# Fitting a nanobody to a bacterial adenylate cyclase

The surface in question runs along a helix, across an exposed strand and through a loop to a second helix. It belongs to a bacterial adenylate cyclase, possibly just one domain of it, and mixes acidic side chains with hydrophobic ones.

Target sequence: MKFLVVDDEKDVEMLFRQKFRKEIRSGAVELEFAFSGQEALDILENTQPPEVMYIFSDINMPGMTGLQLLEKVKEKFPEIQVSMISAYGDTENHDKAMSSGAKEFFIKPIDFNTLRNEVEQMLKEQT

Starting nanobody: DVQLVESGGGLVQPGGSLRLSCAASESISNFNELAWYRQGPGEQRELVAVINSVGNAFYADSVKGRFTISRDNAKNMVYLLMSNLRPEDTAVYYCNRNRYNPWGQGTQVTVSS

Modelled complex:
């Protein structure tokens, strides 16, 4: 299963690769990274159909925000699930994310035990 | 899909208190967020309170300072303690974990003199 992580902070790539090391090694998970909303869209549009099944996107990014990315993804690729990542909790961003079709809303620092359990659940549902 | 069953609603006078409960059919220890929503007559469902896996909570402005969300992972329960209730808090209250989880029946809260 191919996942796309979208965050303008490049340190996030190493963190995710470390946390999912076993799943990547086994071939159960493939992680791809984008460092802007536009880069994420370019990756999704590069294959037809897109191989990406799940997106984890930061909300606060320069240029295209994670909420704007969510709207575009749900319009063009409605079968791709999207979860949002935020530096803080507020009901306005949470409500906007969920009403726009986000699956979940994660607050930093990310609880990788919970995130890994979500990924494992998605892997079970795919088979 | 996790079954979430709401309870604890009822009729209360303005200024009163209620505690809503939400029972999950599976362990909630591995869930990220758990949330309470409400839907008033003829209104869309709106977010009330959220609690994440580490216990951080946030609230809609209309309930901040009056409502408290909590979770008890050992009992597979989520609670909403509502204090200083107002007529505008009248609604069916629902709990949920994410967008793809089915909604329960909800529990009716009516605040009336």
């Amino acid at each position: 299963m191919k996942f796309l992580v979208v965050d303008d902070e490049k340190d996030v790539e190493m963190l995710f690769r470390q946390k999912f090391r076993k799943e990547i090694r086994s071939g159960a998970v493939e992680l791809e990274f984008a460092f802007s909303g536009q880069e994420a869209l370019d990756i999704l549009e590069n294959t037809q159909p897109p191989e990406v099944m799940y997106i984890f996107s930061d909300i606060n990014m320069p240029g295209m925000t994670g909420l704007q990315l969510l709207e575009k993804v749900k319009e063009k690729f409605p079968e791709i699930q999207v979860s949002m990542i935020s530096a803080y909790g507020d009901t306005e961003n949470h409500d906007k994310a969920m009403s726009s079709g986000a699956k979940e809303f994660f607050i930093k620092p990310i609880d990788f035990n919970t995130l890994r359990n979500e990924v494992e659940q998605m892997l079970k549902e795919q088979t | 899909d996790v079954q979430l069953v709401e309870s604890g609603g009822g009729l209360v006078q303005p200024g009163g208190s209620l505690r809503l409960s939400c029972a999950a059919s599976e362990s909630i220890s591995n869930f990220n967020e758990l949330a309470w929503y409400r839907q008033g007559p003829g209104e869309q469902r709106e977010l009330v309170a959220v609690i994440n896996s580490v216990g951080n909570a946030f609230y809609a402005d209309s309930v901040k300072g009056r409502f408290t969300i909590s979770r008890d992972n050992a009992k597979n329960m989520v609670y909403l303690l509502m204090s200083n209730l107002r007529p505008e808090d009248t609604a069916v209250y629902y709990c949920n974990r994410n967008r793809y989880n089915p909604w329960g029946q909800g529990t009716q809260v009516t605040v009336s003199s």

Every structure and binding effect here comes from computation, and none from measurement. Residues are numbered sequentially along each chain, without an antibody numbering scheme. Each trial alters the nanobody and is compared with the baseline, the best design so far. Only improvements carry forward.

## 1. E33V

E33 is a glutamate in the binder's CDR1. The starting design has no reliable placement on the target, so its contacts are unknown. Should I prioritize E33V? No, predicted binding falls. The variant cannot be placed reliably either, so there are no contacts to explain why.

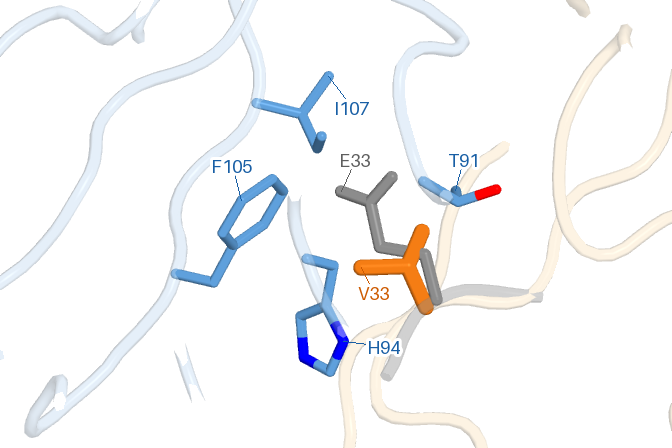
E33V near target H94 and F105, with the designs superimposed, the old side chain gray, the new one orange and the target's residues blue. Only one of the repeated predictions is pictured each time, with dashes for its possible hydrogen bonds; the text goes by what most predictions agree on, which may be fewer bonds.

## 2. S53A and R99K

S53A removes a hydroxyl from CDR2, while R99K swaps one positive side chain for another in CDR3. Does the pair favour binding or disfavour it? The prediction disfavours it. The pose stays uncertain, and the two effects cannot be separated.

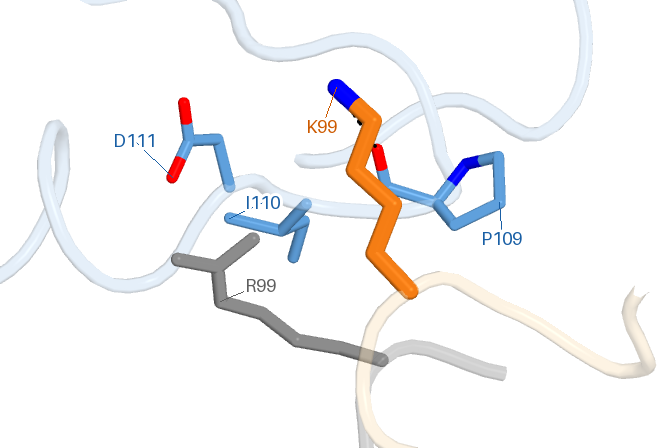
R99K near target P109, I110 and D111, with the designs superimposed.

## 3. N30Y and Y59H

These put an aromatic ring into CDR1 and a smaller ring into CDR2. Do N30Y and Y59H weaken binding? Yes, as modelled, they do. No dependable interface emerges to show which is responsible.

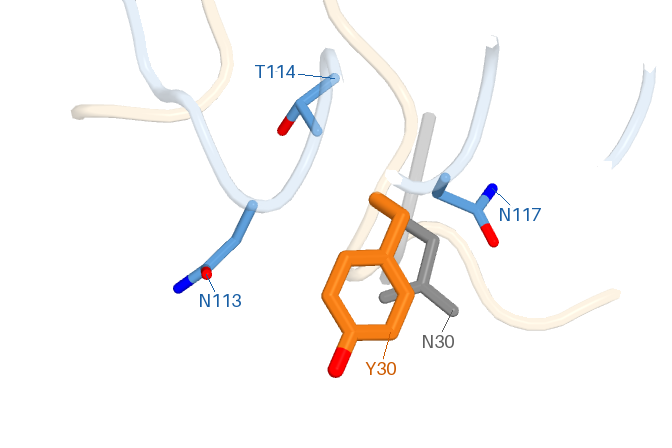
N30Y beside target N113, T114 and N117.

## 4. V54R and A57G

In CDR2, V54R adds a long, positive side chain and A57G frees up the backbone. Would they disrupt binding? Yes, it is expected to suffer. The binder's position remains unresolved, and so does the cause.

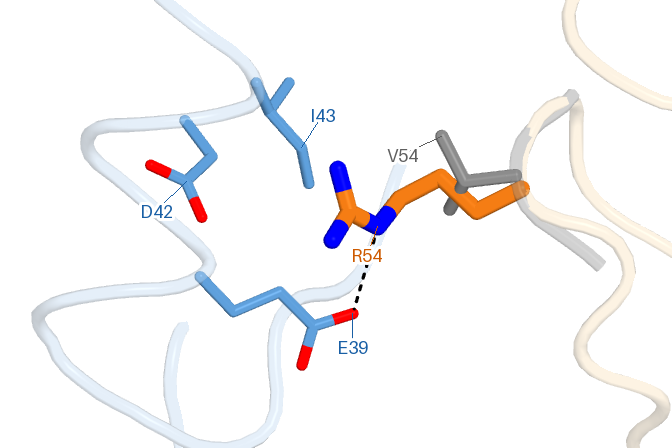
V54R near target E39, D42 and I43, with the designs superimposed.

## 5. S53L

This replaces the small, polar S53 in CDR2 with a hydrophobic leucine. Would you keep the variant or drop it? Drop it, since computed binding declines. There is still no trustworthy pose to interpret.

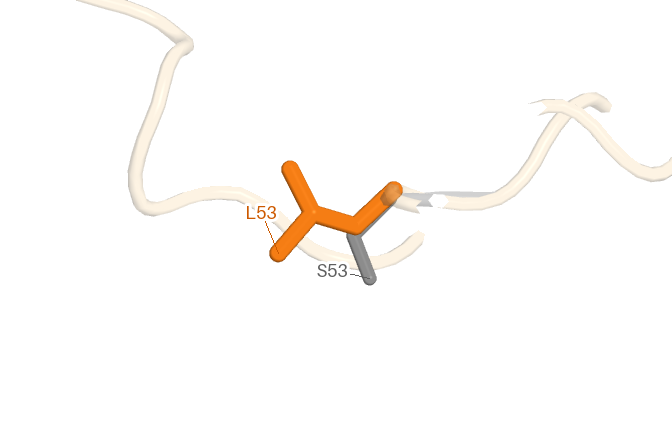
S53L with the designs superimposed and no target residue close enough to draw.

## 6. N32S

N32S trades a CDR1 amide for a shorter hydroxyl side chain. Does it deserve priority? No, predicted binding drops. The amide may be useful, but without a settled pose that is a guess.

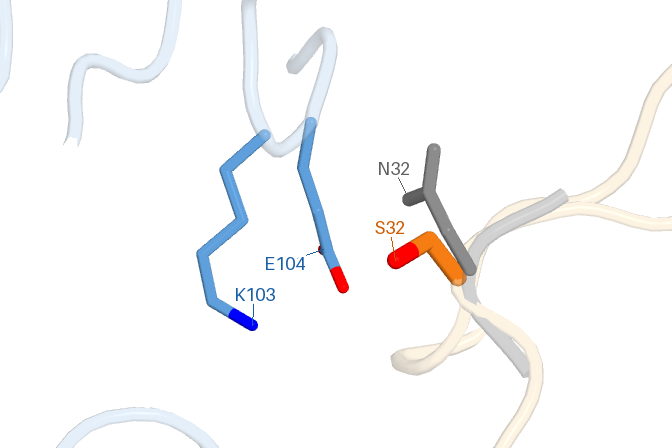
N32S near target K103 and E104, with the designs superimposed.

## 7. N30L

N30, in CDR1, has no established partner, and leucine is similar in size but nonpolar. Does N30L help or hinder? It helps predicted binding and becomes the baseline. The nanobody now has a credible pose, with L30 resting against the target's N117. Leucine may give the loop a snug hold on that helix.

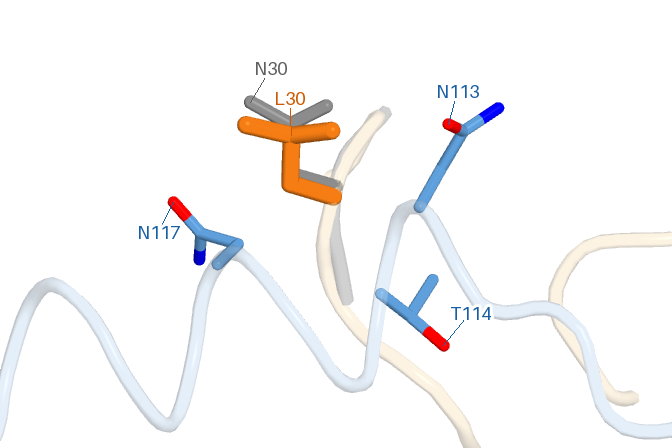
N30L beside target N113, T114 and N117.

## 8. F31I

Next along CDR1, F31 only grazes the target's T114. Does F31I weaken binding? No, it is predicted to strengthen it, and it joins the baseline.

Isoleucine also just brushes T114. Elsewhere, the binder's V50 and R99 lose their packing on target H94 and G101, and its N98 loses a hydrogen bond to target E104. These changes don't account for the gain.

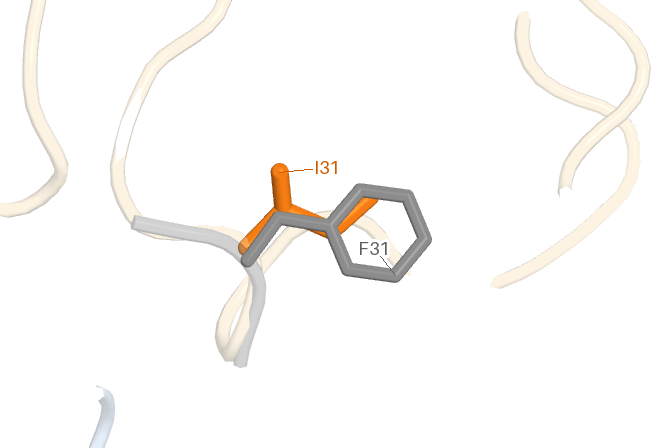
F31I, with no target residue close enough to draw.

## 9. N32D

The binder's N32 hydrogen-bonds to target E104 and the backbone of F105, and lies against F106. Would N32D disrupt binding? Yes, severely in the model, and the pose is no longer reliable.

Aspartate has nearly the same shape, but it lacks the amide's hydrogen-bond donor and brings a negative charge toward E104. With serine also faring worse, the amide itself probably matters.

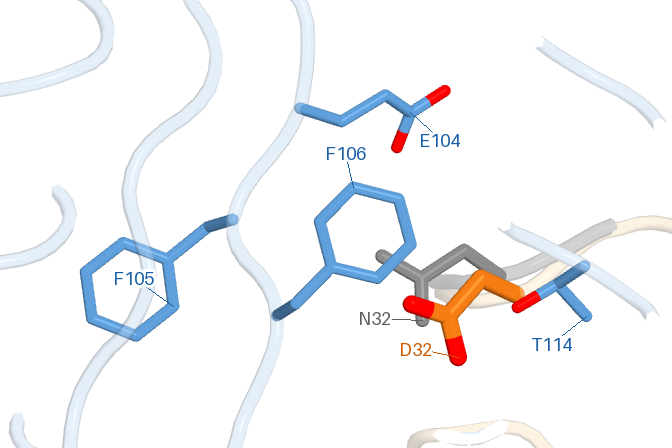
N32D near target E104, F105 and F106, with the designs superimposed.

## 10. V54L

V54, in CDR2, sits against the target's D111. Is V54L one to keep or drop? Keep it: predicted binding improves, giving a new baseline. Leucine touches the same residue. Its longer reach may fit this loop better, though the contacts alone don't show that.

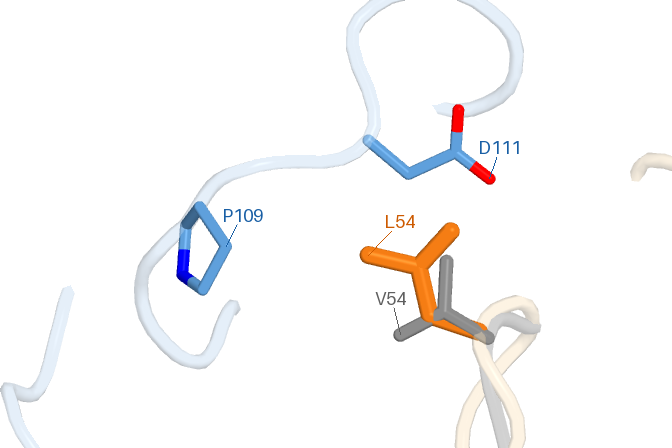
V54L beside target P109 and D111.

## 11. S53G and F58Y

In CDR2, S53 hydrogen-bonds to target D111, while F58 covers target G89, D90, T91, H94 and I107. Should I prioritize S53G with F58Y? There is no particular reason to, as computed binding hardly moves. The baseline stands.

Glycine gives up the hydrogen bond, and the ring at 58 trades H94 for F105. The binder's L30, which by now also touches target N113, loses that contact. A loss and a gain could be cancelling.

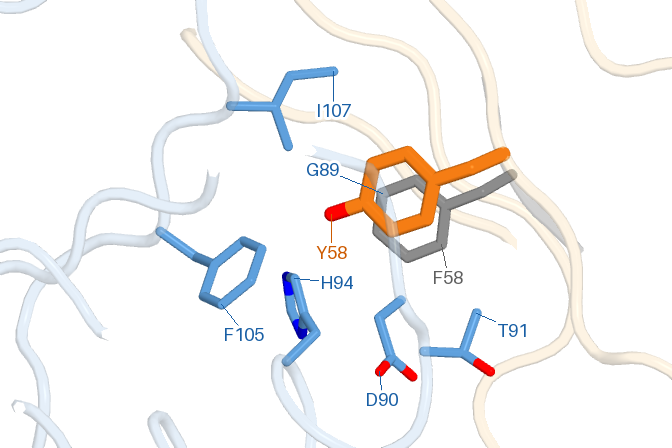
F58Y among target G89, D90, T91, H94, F105 and I107.

## 12. L30W and S53F

L30 lies against target N113 and N117, and S53 bonds to target D111. Do L30W and S53F favour binding? They strongly disfavour it in the prediction, leaving no dependable pose. The large rings may crowd the interface, and phenylalanine cannot make serine's hydrogen bond, but neither substitution can be singled out.

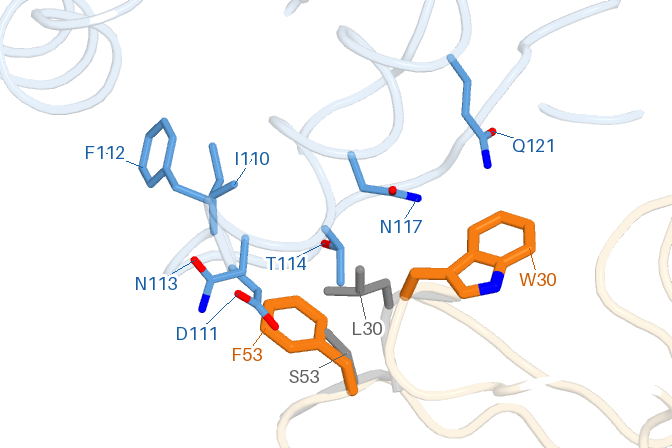
L30W and S53F near target D111, N113, T114 and N117, with the designs superimposed.

## 13. N98Q

N98, in CDR3, makes glancing contact with target M98, K103 and E104. Does lengthening it with N98Q weaken binding? Yes, the model says it does. Glutamine skims the same residues, so the contacts leave the loss unexplained.

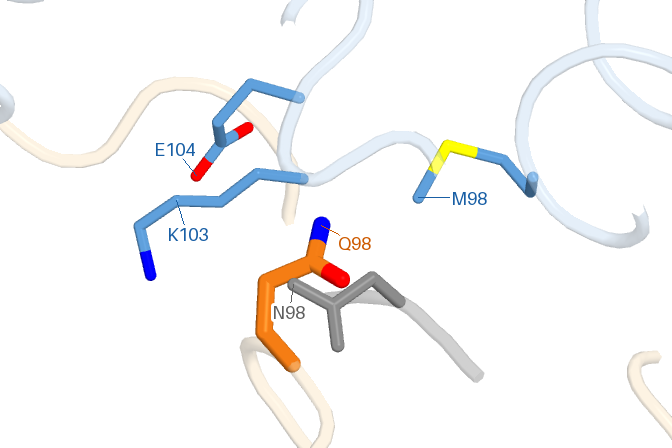
N98Q beside target M98, K103 and E104.

## 14. S53G

This time S53, the partner of target D111, changes alone. Would S53G disrupt binding? Yes, predicted binding falls.

Glycine scarcely reaches D111. The binder's F58 picks up target F105, while L30 loses target N113. The missing hydrogen bond is the likely cost, consistent with every replacement of S53 tried. The result also suggests that F58Y offset this loss in trial 11.

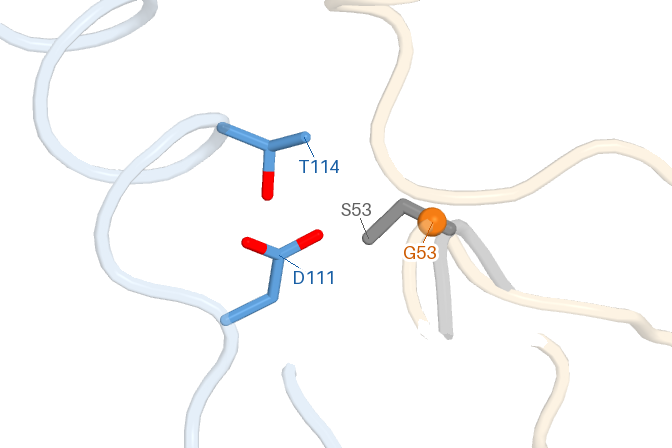
S53G beside target D111 and T114.

## 15. L54E

The binder's L54 leans on target D111. Would you keep L54E or drop it? Drop it, because modelled binding falls sharply and the pose becomes uncertain. Glutamate probably fares badly because it replaces a nonpolar contact with a negative charge beside an aspartate.

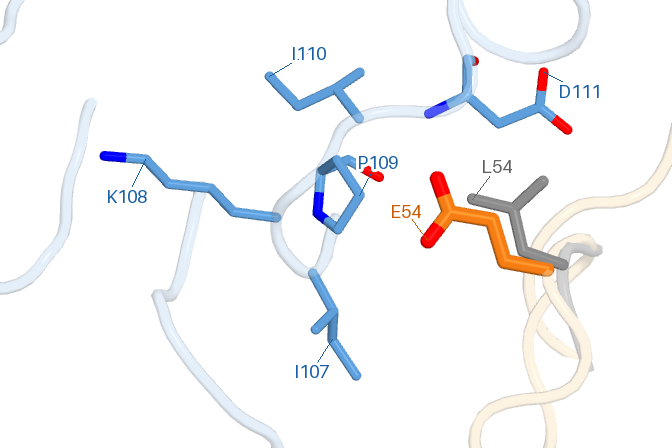
L54E near target P109, I110 and D111, with the designs superimposed.

## 16. F58H

F58 spreads over target G89, D90, T91, H94 and I107. Is F58H worth prioritizing? No, it is expected to bind less well.

Histidine keeps only T91 and adds a hydrogen bond to D95, while the binder's framework residue L47 loses target T91 and H94. CDR3 gains contacts: R97 forms a salt bridge with target E118, N98 bonds to E104 and Y100 meets K103. These apparently cannot make up for the broad packing of the larger ring.

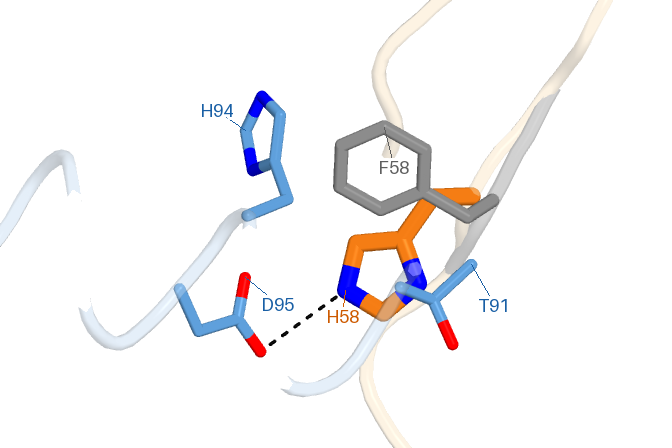
F58H near target T91, H94 and D95, with the designs superimposed.

## 17. S29A and F58Y

S29, in CDR1, lightly touches target T114, and F58 covers the patch from G89 to I107 described above. Do S29A and F58Y favour binding or disfavour it? They favour it, by prediction, and both enter the baseline.

Alanine stays marginal at T114. Tyrosine keeps all of phenylalanine's partners and adds F105, while the binder's N52 reaches target I107. The wider packing makes F58Y a plausible contributor, but this trial cannot divide the credit.

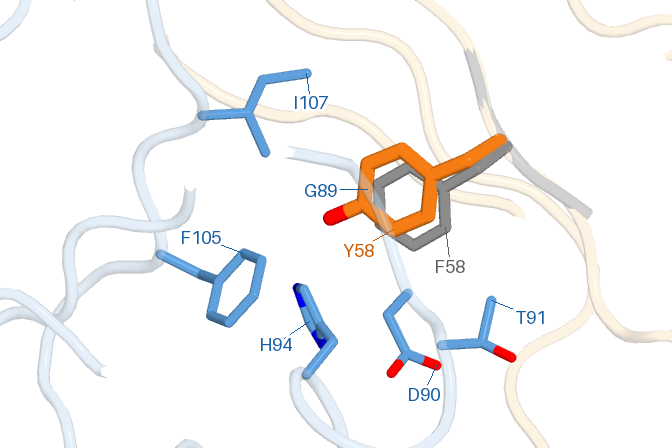
F58Y among target G89, D90, T91, H94, F105 and I107.

## 18. E33N

The binder's E33 hydrogen-bonds to target H94 and packs against F105, but sits close to the similarly charged E104. Does E33N weaken binding? No, computed binding strengthens, and this becomes the baseline.

Asparagine rests on H94 and hydrogen-bonds to E104 and the F105 backbone. The binder's N32 gains packing on E104, V50 returns to H94, and Y58 now hydrogen-bonds to H94. Lost are the binder's L30 and N52 contacts with target N113 and I107, and a salt bridge from its R97 to E104.

Turning repulsion into a hydrogen bond probably drives the gain. Valine also removed the charge in trial 1, on the starting design, but it has no side-chain donor to offer.

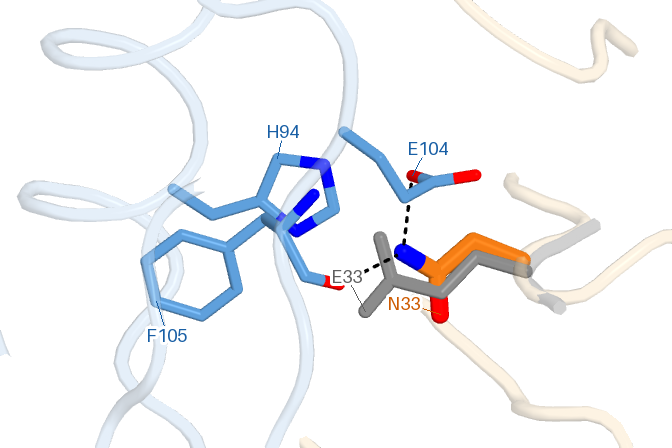
E33N beside target H94, E104 and F105.

## 19. Y58F

Y58 covers target G89, D90, T91, H94, F105 and I107, and hydrogen-bonds to H94. Would removing its hydroxyl with Y58F disrupt binding? Yes, the predicted loss is large.

Phenylalanine packs against the same residues but cannot make the hydrogen bond. The binder's N33 and V50 also slip off H94, and L54 loses a contact with target P109, although L30 regains N113. In this baseline, the hydroxyl seems to hold the surrounding contacts in place.

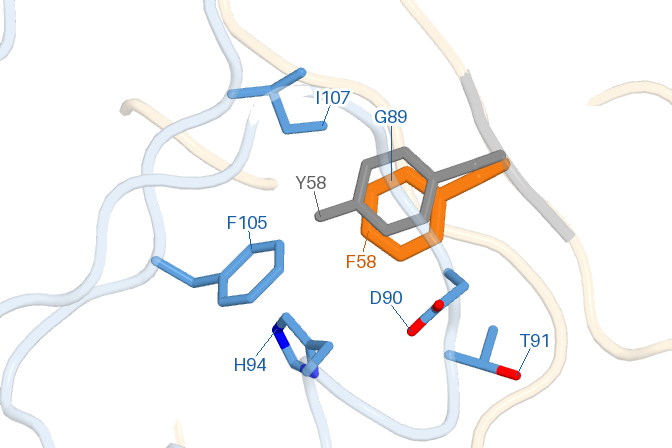
Y58F among target G89, D90, T91, H94, F105 and I107.

## What this target wants

The best design is the one from trial 18, carrying S29A, N30L, F31I, E33N, V54L and F58Y. It has a confidently modelled interface and is predicted to bind far better than the start.

Final nanobody: DVQLVESGGGLVQPGGSLRLSCAASESIALINNLAWYRQGPGEQRELVAVINSLGNAYYADSVKGRFTISRDNAKNMVYLLMSNLRPEDTAVYYCNRNRYNPWGQGTQVTVSS

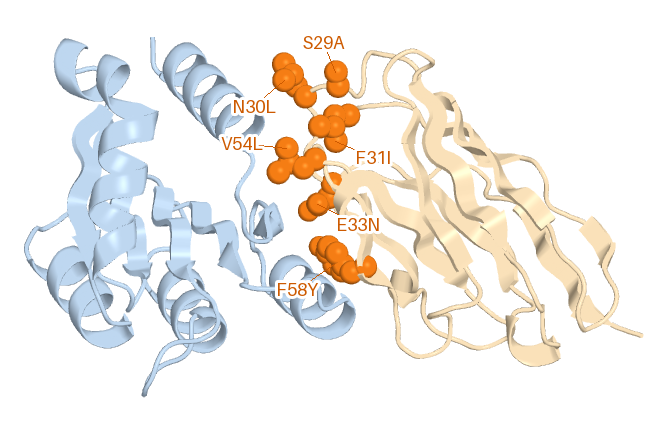
The final complex, with the target pale blue, the binder pale orange and the side chains that differ from the start as orange spheres.

The predictions favour neutral amides at binder positions 32 and 33, where they meet the target's E104 and the backbone of F105. They favour tyrosine at 58, with its ring spread over the surface around target T91 and I107 and a hydrogen bond to H94.

Toward the second helix, they favour serine at 53 to bond with target D111, leucine at 54 against P109 and D111, and leucine at 30 against N117. Isoleucine at 31 and asparagine at 98 are preferred for less clear reasons. The binder's L47 and V50 add packing around target H94, and Y100 bonds to the backbone of target M98 and A102, though none of these three is varied here.

Above all, the predictions argue against acidic side chains at 32, 33 and 54, which face the target's own acids. They also discourage losing the hydroxyl at 53 or 58, shrinking the ring at 58, and placing bulky aromatics at 30 and 53 together.